# Mutating a minibinder against a helix-turn-helix domain-containing protein

The target is a helix-turn-helix domain-containing protein from Actinomycetes.

Target sequence: MRTSELLSVGEAAILLRSSRQHVLDLCSRGLLPYVTVGGTQHRVRRADVEALIRPALTREQLEQLWLHQAMAGKFVSNPDALLAAAAINLRRLRRLHPEGRAWEWLDRWQVVLDRGHEAVLDALTSSSEYAVELRSTSPFTGILSEVERRTVLTALAESRRDRARTMPQEKLERVLRAV

Starting binder: MSESEEEKKKEKEQRKLFKKLIIQQYDNNYGIQILFIQFLMIFINSFFGKKGGKKSSFPIRVLEILLED

A model of the two together, with the target as the first chain:
Amino acid sequence: MRTSELLSVGEAAILLRSSRQHVLDLCSRGLLPYVTVGGTQHRVRRADVEALIRPALTREQLEQLWLHQAMAGKFVSNPDALLAAAAINLRRLRRLHPEGRAWEWLDRWQVVLDRGHEAVLDALTSSSEYAVELRSTSPFTGILSEVERRTVLTALAESRRDRARTMPQEKLERVLRAV
Amino acid sequence: MSESEEEKKKEKEQRKLFKKLIIQQYDNNYGIQILFIQFLMIFINSFFGKKGGKKSSFPIRVLEILLED
Repeated sequence: MRTSELLSVGEAAILLRSSRQHVLDLCSRGLLPYVTVGGTQHRVRRADVEALIRPALTREQLEQLWLHQAMAGKFVSNPDALLAAAAINLRRLRRLHPEGRAWEWLDRWQVVLDRGHEAVLDALTSSSEYAVELRSTSPFTGILSEVERRTVLTALAESRRDRARTMPQEKLERVLRAV
Repeated sequence: MSESEEEKKKEKEQRKLFKKLIIQQYDNNYGIQILFIQFLMIFINSFFGKKGGKKSSFPIRVLEILLED
């Protein structure tokens, strides 16, 4: 589906397991895209709301998510070079998997690479079930050194022992201004 | 001059991607530790992997903000 479905603030709150006020806050801060219907009512795309939902991940899927977050950091610092490297690796992986489930997901990776930088970033970082499946056949494997990989997995293990801290919105705004 | 405008456009695009990454991390509520790891990776690549690298300070400034209590 092309995600044309629009949700009310109440419907979005139900999906996020949150309050209507939280949804409105996300909209007002530009963190959840919205349109106005009838001049006063916020509407949000189901796809944008679902992108905010964190799925229940297995341990291995969570490890892959965290590793790909680090890959995303490298990607944004030099996106053209990393895209080219991923394209080369994707060709190798497609030769190794000429058919079957792996081939199907590698085909989807080709589409992602063809769409460009923002689509790649979404595939590397999203918690959606689609992105979780994509990362199982990622053409970005190997861009992290062994030291980098262990650093990421150590941080994940530490975060599971301690309650992860969320960033205050004021801190987010300071970070965005620093960029 | 045309080359200078290309560099400025590329930098603007890279900053846009950095902001998108930060917003996605905040929206997904992954926590400060992932953001810290991401900017550490960016810093290492700027320091060890570059040739005539850009002397932008924003990765260090972001790390400083993230480390504040």

Nothing here is measured; every structure and outcome is a computed prediction.

## Valine in place of Ile23, glycine in place of Met41

In predicted binding, this double mutant loses to the starting binder, our initial reference. Val23 in binder helix 1 still touches target Leu176, but Gly41 in helix 2 gives up methionine's contacts with target Ala70 and Glu148. Glycine also tends to destabilize helices, making it the likelier culprit, though neither mutation is tested alone.

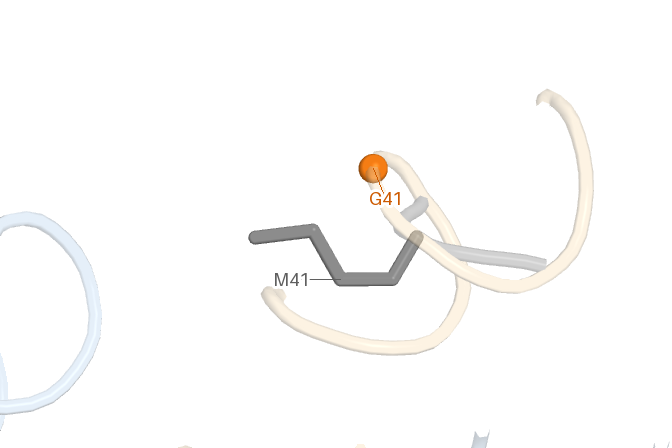
Glycine in place of Met41, with the old binder laid onto the new pose (old side chain gray, new residue orange) and no target residue, otherwise blue, near enough to draw. Here and below, any dashes link polar atoms that lie close in one sampled model; the text counts only contacts that most of the models share.

## Tryptophan in place of Gln38

This mutant is predicted to associate less readily than the reference. In helix 2, tryptophan keeps glutamine's hydrogen bonds and packing with target Gln69. Helix 1, however, trades contacts, losing some with target Ser77, Pro79 and Leu121. Perhaps accommodating the large ring in this pose disturbs the fit elsewhere.

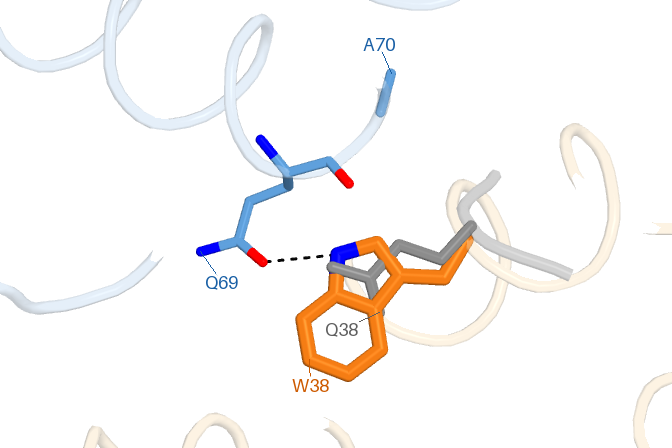
Tryptophan in place of Gln38, beside target Gln69 and Ala70.

## Arginine in place of Leu66

The computed verdict on this mutation is detrimental. The helix 3 backbone still hydrogen-bonds to target Lys171, but arginine puts a positive charge next to that lysine. Repulsion is a reasonable explanation, and a new salt bridge from binder Asp69 to the same lysine apparently cannot compensate.

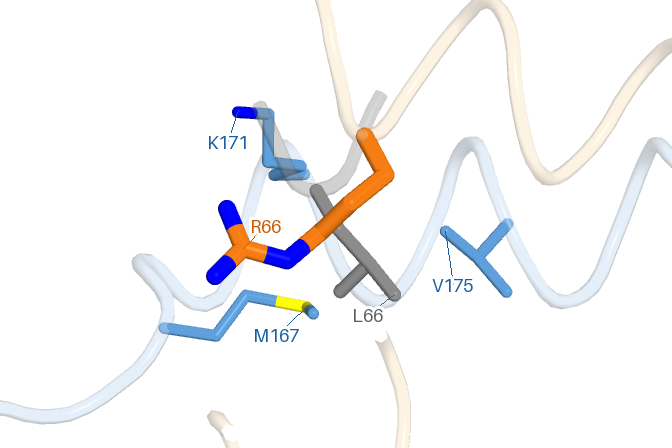
Arginine in place of Leu66, with target Met167, Lys171 and Val175.

## Valine in place of Phe18

Mutant versus reference: the predicted advantage goes to the reference. Phenylalanine reaches from helix 1 to target Val76, Ser77 and Val179, whereas valine reaches only the last of these, and the pose shifts. A small hydrophobic side chain seems unable to span this patch.

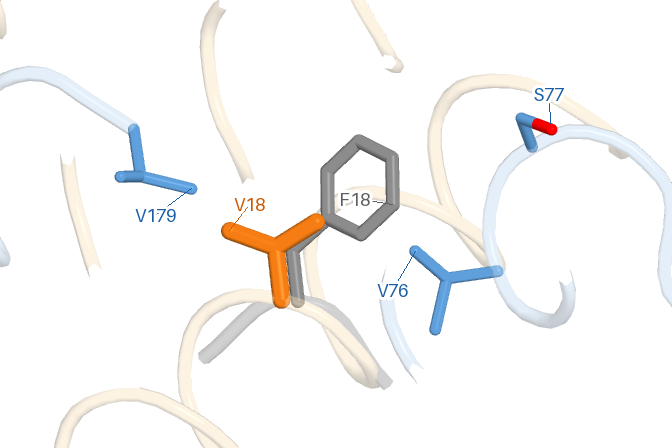
Valine in place of Phe18, with target Val76, Ser77 and Val179.

## Glycine in place of Tyr30

The modelled mutant associates more readily than the reference and becomes the new reference. Tyrosine, in the loop after helix 1, lies against target Leu65 and Gln69 and hydrogen-bonds to the backbone of target Thr125. Glycine only grazes target Thr166.

The pose shifts, however: binder Lys20 gains a salt bridge with target Glu118, and binder Gln14 a hydrogen bond to the backbone of target Val76, while some helix 1 packing is lost. My inference is that a smaller, more flexible loop residue lets the helices settle differently.

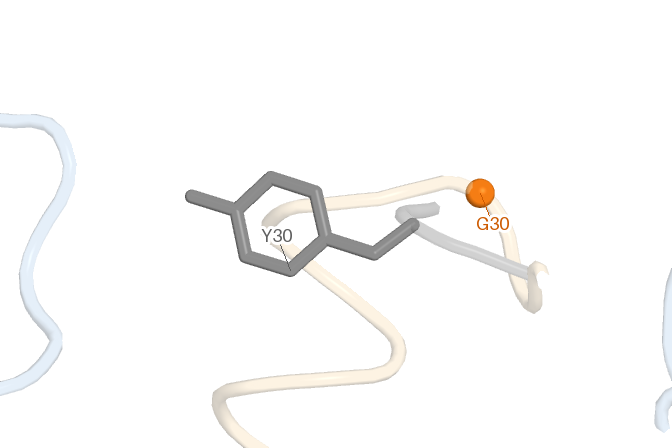
Glycine in place of Tyr30, with the old binder laid onto the new pose and no target residue near enough to draw.

## Methionine in place of Phe43

This mutation is predicted to be detrimental and is dropped. The helix 2 phenylalanine covers target Gly73, Val76 and Ser77, while methionine meets only the glycine. A glycine leaves a flat spot on a helix, which probably suits a broad ring better than a thin, flexible chain.

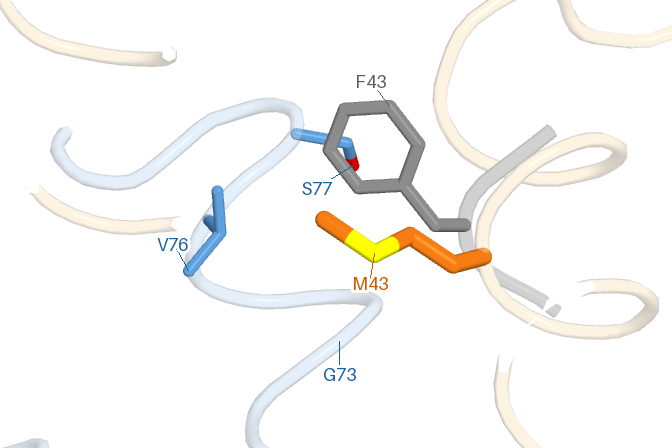
Methionine in place of Phe43, facing target Gly73, Val76 and Ser77.

## Tyrosine in place of Glu68

Against the reference, predicted binding is a tie, so glutamate stays. Near the binder's C-terminus, Glu68 makes a salt bridge with target Arg174 and a backbone hydrogen bond to target Lys171. Tyrosine makes no lasting contact, but binder Asp69 takes over the salt bridge, which may cover the loss.

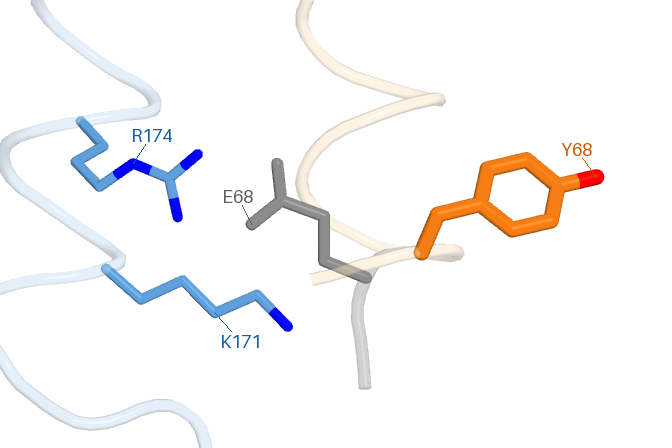
Tyrosine in place of Glu68, with target Lys171 and Arg174.

## Phenylalanine in place of Leu66

This mutant is expected to associate about as readily as the reference and is not kept. Leucine touches target Met167, and the ring extends that packing to target Lys171 and Val175. Meanwhile, backbone hydrogen bonds from the binder's C-terminal end to that lysine disappear, so gains and losses plausibly cancel.

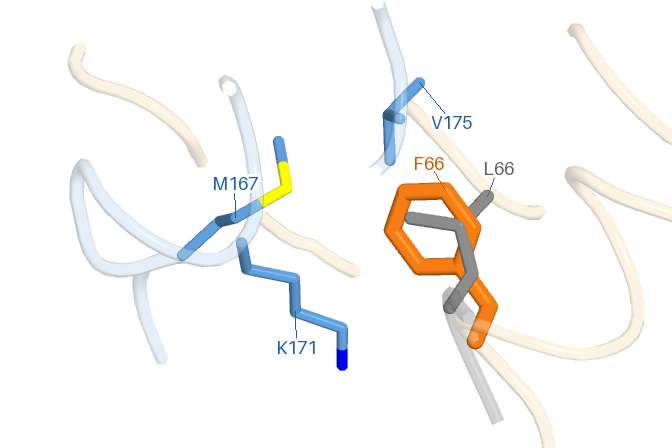
Phenylalanine in place of Leu66, with target Met167, Lys171 and Val175.

## Threonine in place of Gly31

The prediction here is detrimental. The loop glycine forms a backbone-to-backbone hydrogen bond with target Met167. Threonine rests against target Ala164 instead, and the nearby backbone pairing of binder Gln33 with target Arg165 also goes. A branched side chain may disfavor the loop shape that those bonds need.

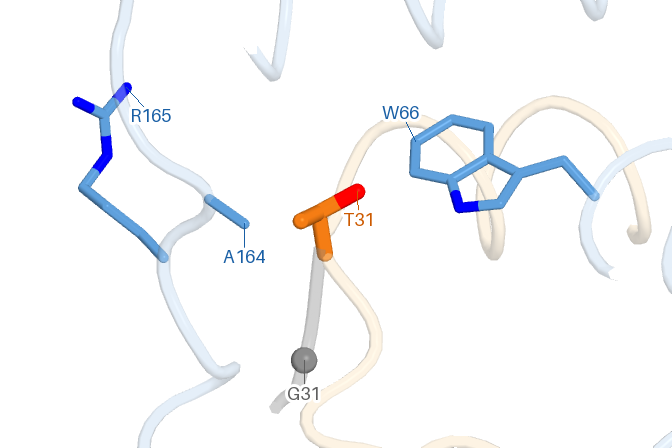
Threonine in place of Gly31, with the old binder laid onto the new pose, near target Trp66, Ala164 and Arg165.

## Phenylalanine in place of Gln38, threonine in place of Gly52

Double mutant versus reference: the predicted advantage goes to the mutant, and both mutations carry forward. In the current pose, binder Gln38 touches only target Val152, while phenylalanine spreads across target Thr151, Val152 and Ala155. Binder loop position 52 makes no persistent contact before or after.

Covering that largely nonpolar patch is the tempting explanation, but the two mutations cannot be separated. The earlier tryptophan faced target Gln69, before the pose shifted, so it tested an aromatic ring in different surroundings.

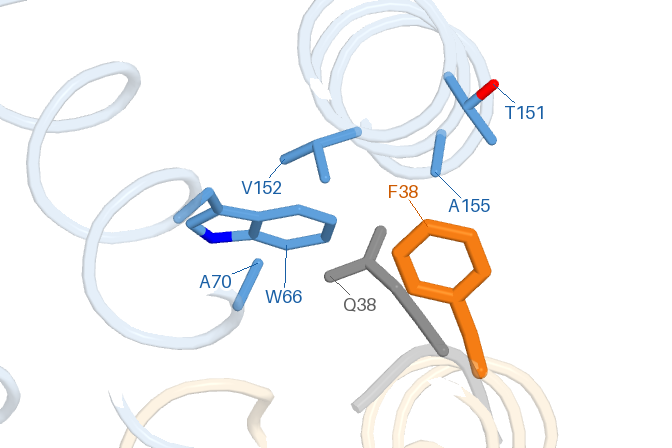
Phenylalanine in place of Gln38, with target Trp66, Ala70, Thr151, Val152 and Ala155.

## Asparagine in place of Lys50

The modelled mutant associates about as readily as the reference, which stays. The loop lysine hydrogen-bonds to the backbone of target Ser77 and leans on target Asn78, while asparagine merely brushes both. These contacts appear to add little, perhaps because water competes for them.

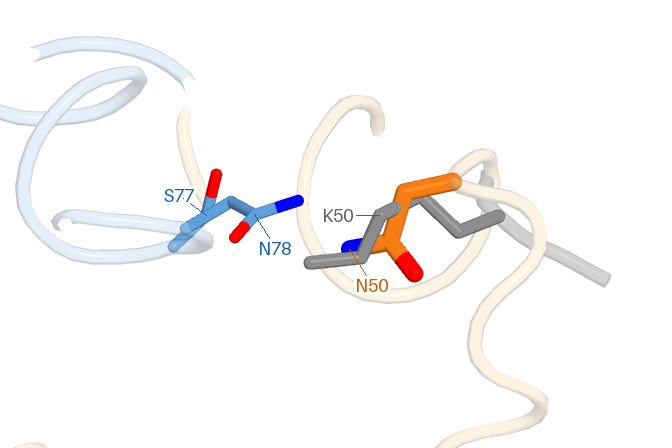
Asparagine in place of Lys50, beside target Ser77 and Asn78.

## Histidine in place of Tyr26

The computed verdict is strongly detrimental. At this helix 1 position, histidine keeps the hydrogen bond to the backbone of target Met167 and the packing against target Met167 and Leu172, so its own contacts do not explain the drop. The pose shifts, though, and binder Gly31 and Gln33 lose their backbone pairing with the target. Tyrosine's longer reach may hold that loop in register.

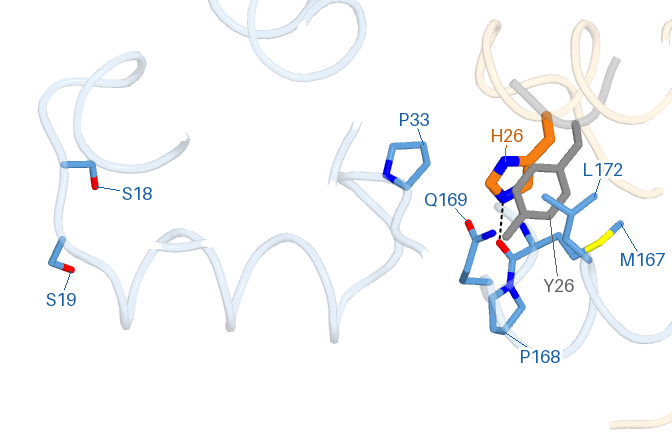
Histidine in place of Tyr26, with target residues including Met167, Pro168, Gln169 and Leu172.

## Asparagine in place of Ile32

Mutant and reference come out level in predicted binding, and isoleucine stays. It sits against target Ala164, whereas asparagine only skims target Ala164 and Arg165. This loop seems to rely more on its backbone than on this side chain.

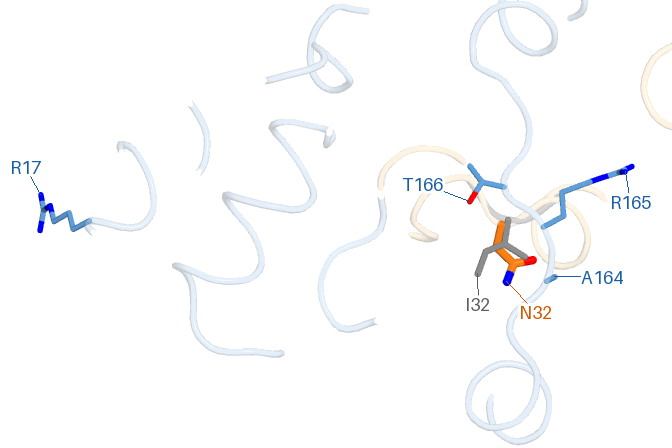
Asparagine in place of Ile32, with target Arg17, Ala164, Arg165 and Thr166.

## Leucine in place of Asn29, methionine in place of Phe47

This double mutant is predicted to associate less readily than the reference. At the end of helix 1, leucine trades a hydrogen bond to target Gln69 for contact with target Trp66. In helix 2, methionine hardly reaches target Ser77, where phenylalanine had rested. Either loss, or both, could be responsible.

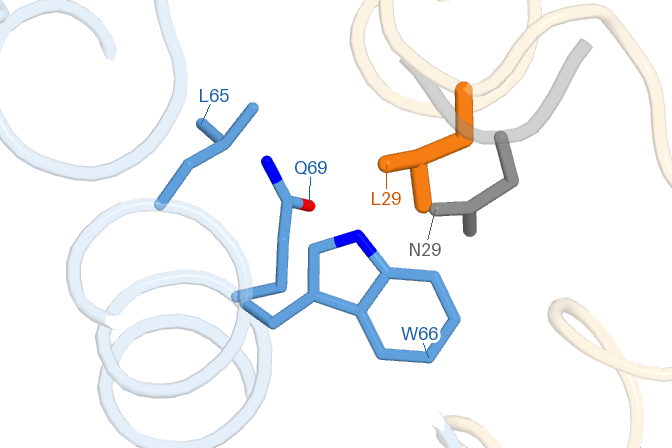
Leucine in place of Asn29, with target Leu65, Trp66 and Gln69.

## Glutamine in place of Phe18

This mutation is predicted to be severely detrimental. Glutamine touches target Val76 instead of Val179, and binder Ser46 and Arg61 lose hydrogen bonds to target Ser77 and Ala178, respectively. Taken with the valine result, this suggests that the position needs both bulk and hydrophobicity.

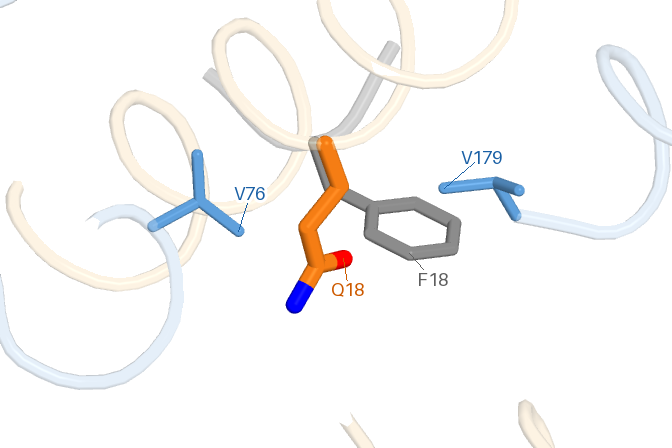
Glutamine in place of Phe18, with target Val76 and Val179.

## Leucine in place of Tyr26, valine in place of Ile42

Double mutant versus reference: a large predicted advantage to the reference. Leucine still meets target Leu172 but loses both the packing and the hydrogen bond with target Met167. In helix 2, valine touches target Lys74 instead of Ala70. The histidine result makes losing tyrosine the natural suspect, although valine may contribute.

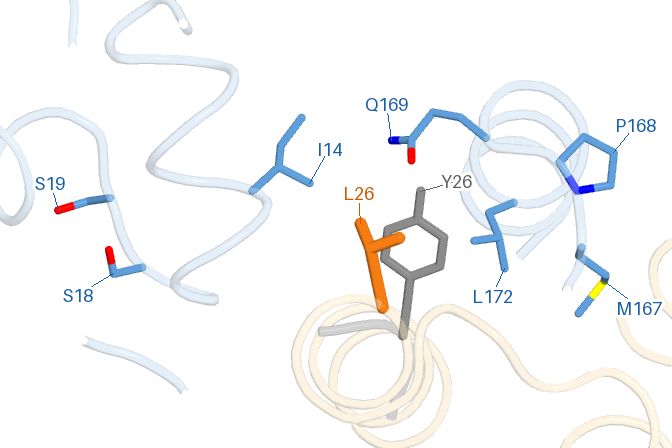
Leucine in place of Tyr26, with target residues including Met167, Pro168, Gln169 and Leu172.

## What this target wants from a binder

The best design carries glycine in place of Tyr30, phenylalanine in place of Gln38 and threonine in place of Gly52. It is predicted to bind far better than the starting binder, and its interface is modelled with confidence.

Final binder: MSESEEEKKKEKEQRKLFKKLIIQQYDNNGGIQILFIFFLMIFINSFFGKKTGKKSSFPIRVLEILLED

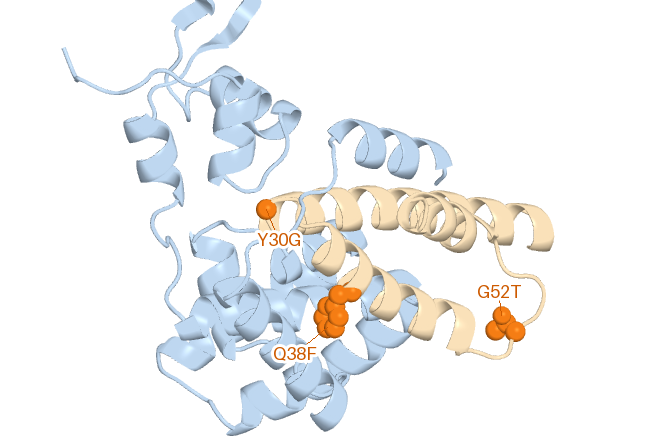
The final complex, with the target pale blue, the binder pale orange and the side chains that differ from the start as orange spheres.

The predictions favor aromatic side chains at several binder positions. Tyr26 against target Met167 and Leu172, and Phe18 against target Val179, have the strongest support, followed by Phe43 over target Gly73, Val76 and Ser77. Binder Phe38 fits the patch around target Val152, though its benefit is seen only together with binder Thr52.

Around these, binder Leu17 and Leu21 cover target Val76 and Leu121, while binder Lys10, Lys16 and Lys20 pair with target Asp80, Glu118 and Asp122. These hydrophobic and charged contacts appear in the model but are not tested by mutation.

In the loop after helix 1, the predictions favor glycine at binder positions 30 and 31, with the loop backbone bonding to target Arg165 and Met167. Binder position 66 accepts leucine or phenylalanine, and positions 32, 50 and 68 tolerate the one replacement tried at each.

What they disfavor is replacing the aromatic anchors with smaller or more polar residues, putting a branched side chain at binder position 31, or placing a positive charge beside target Lys171.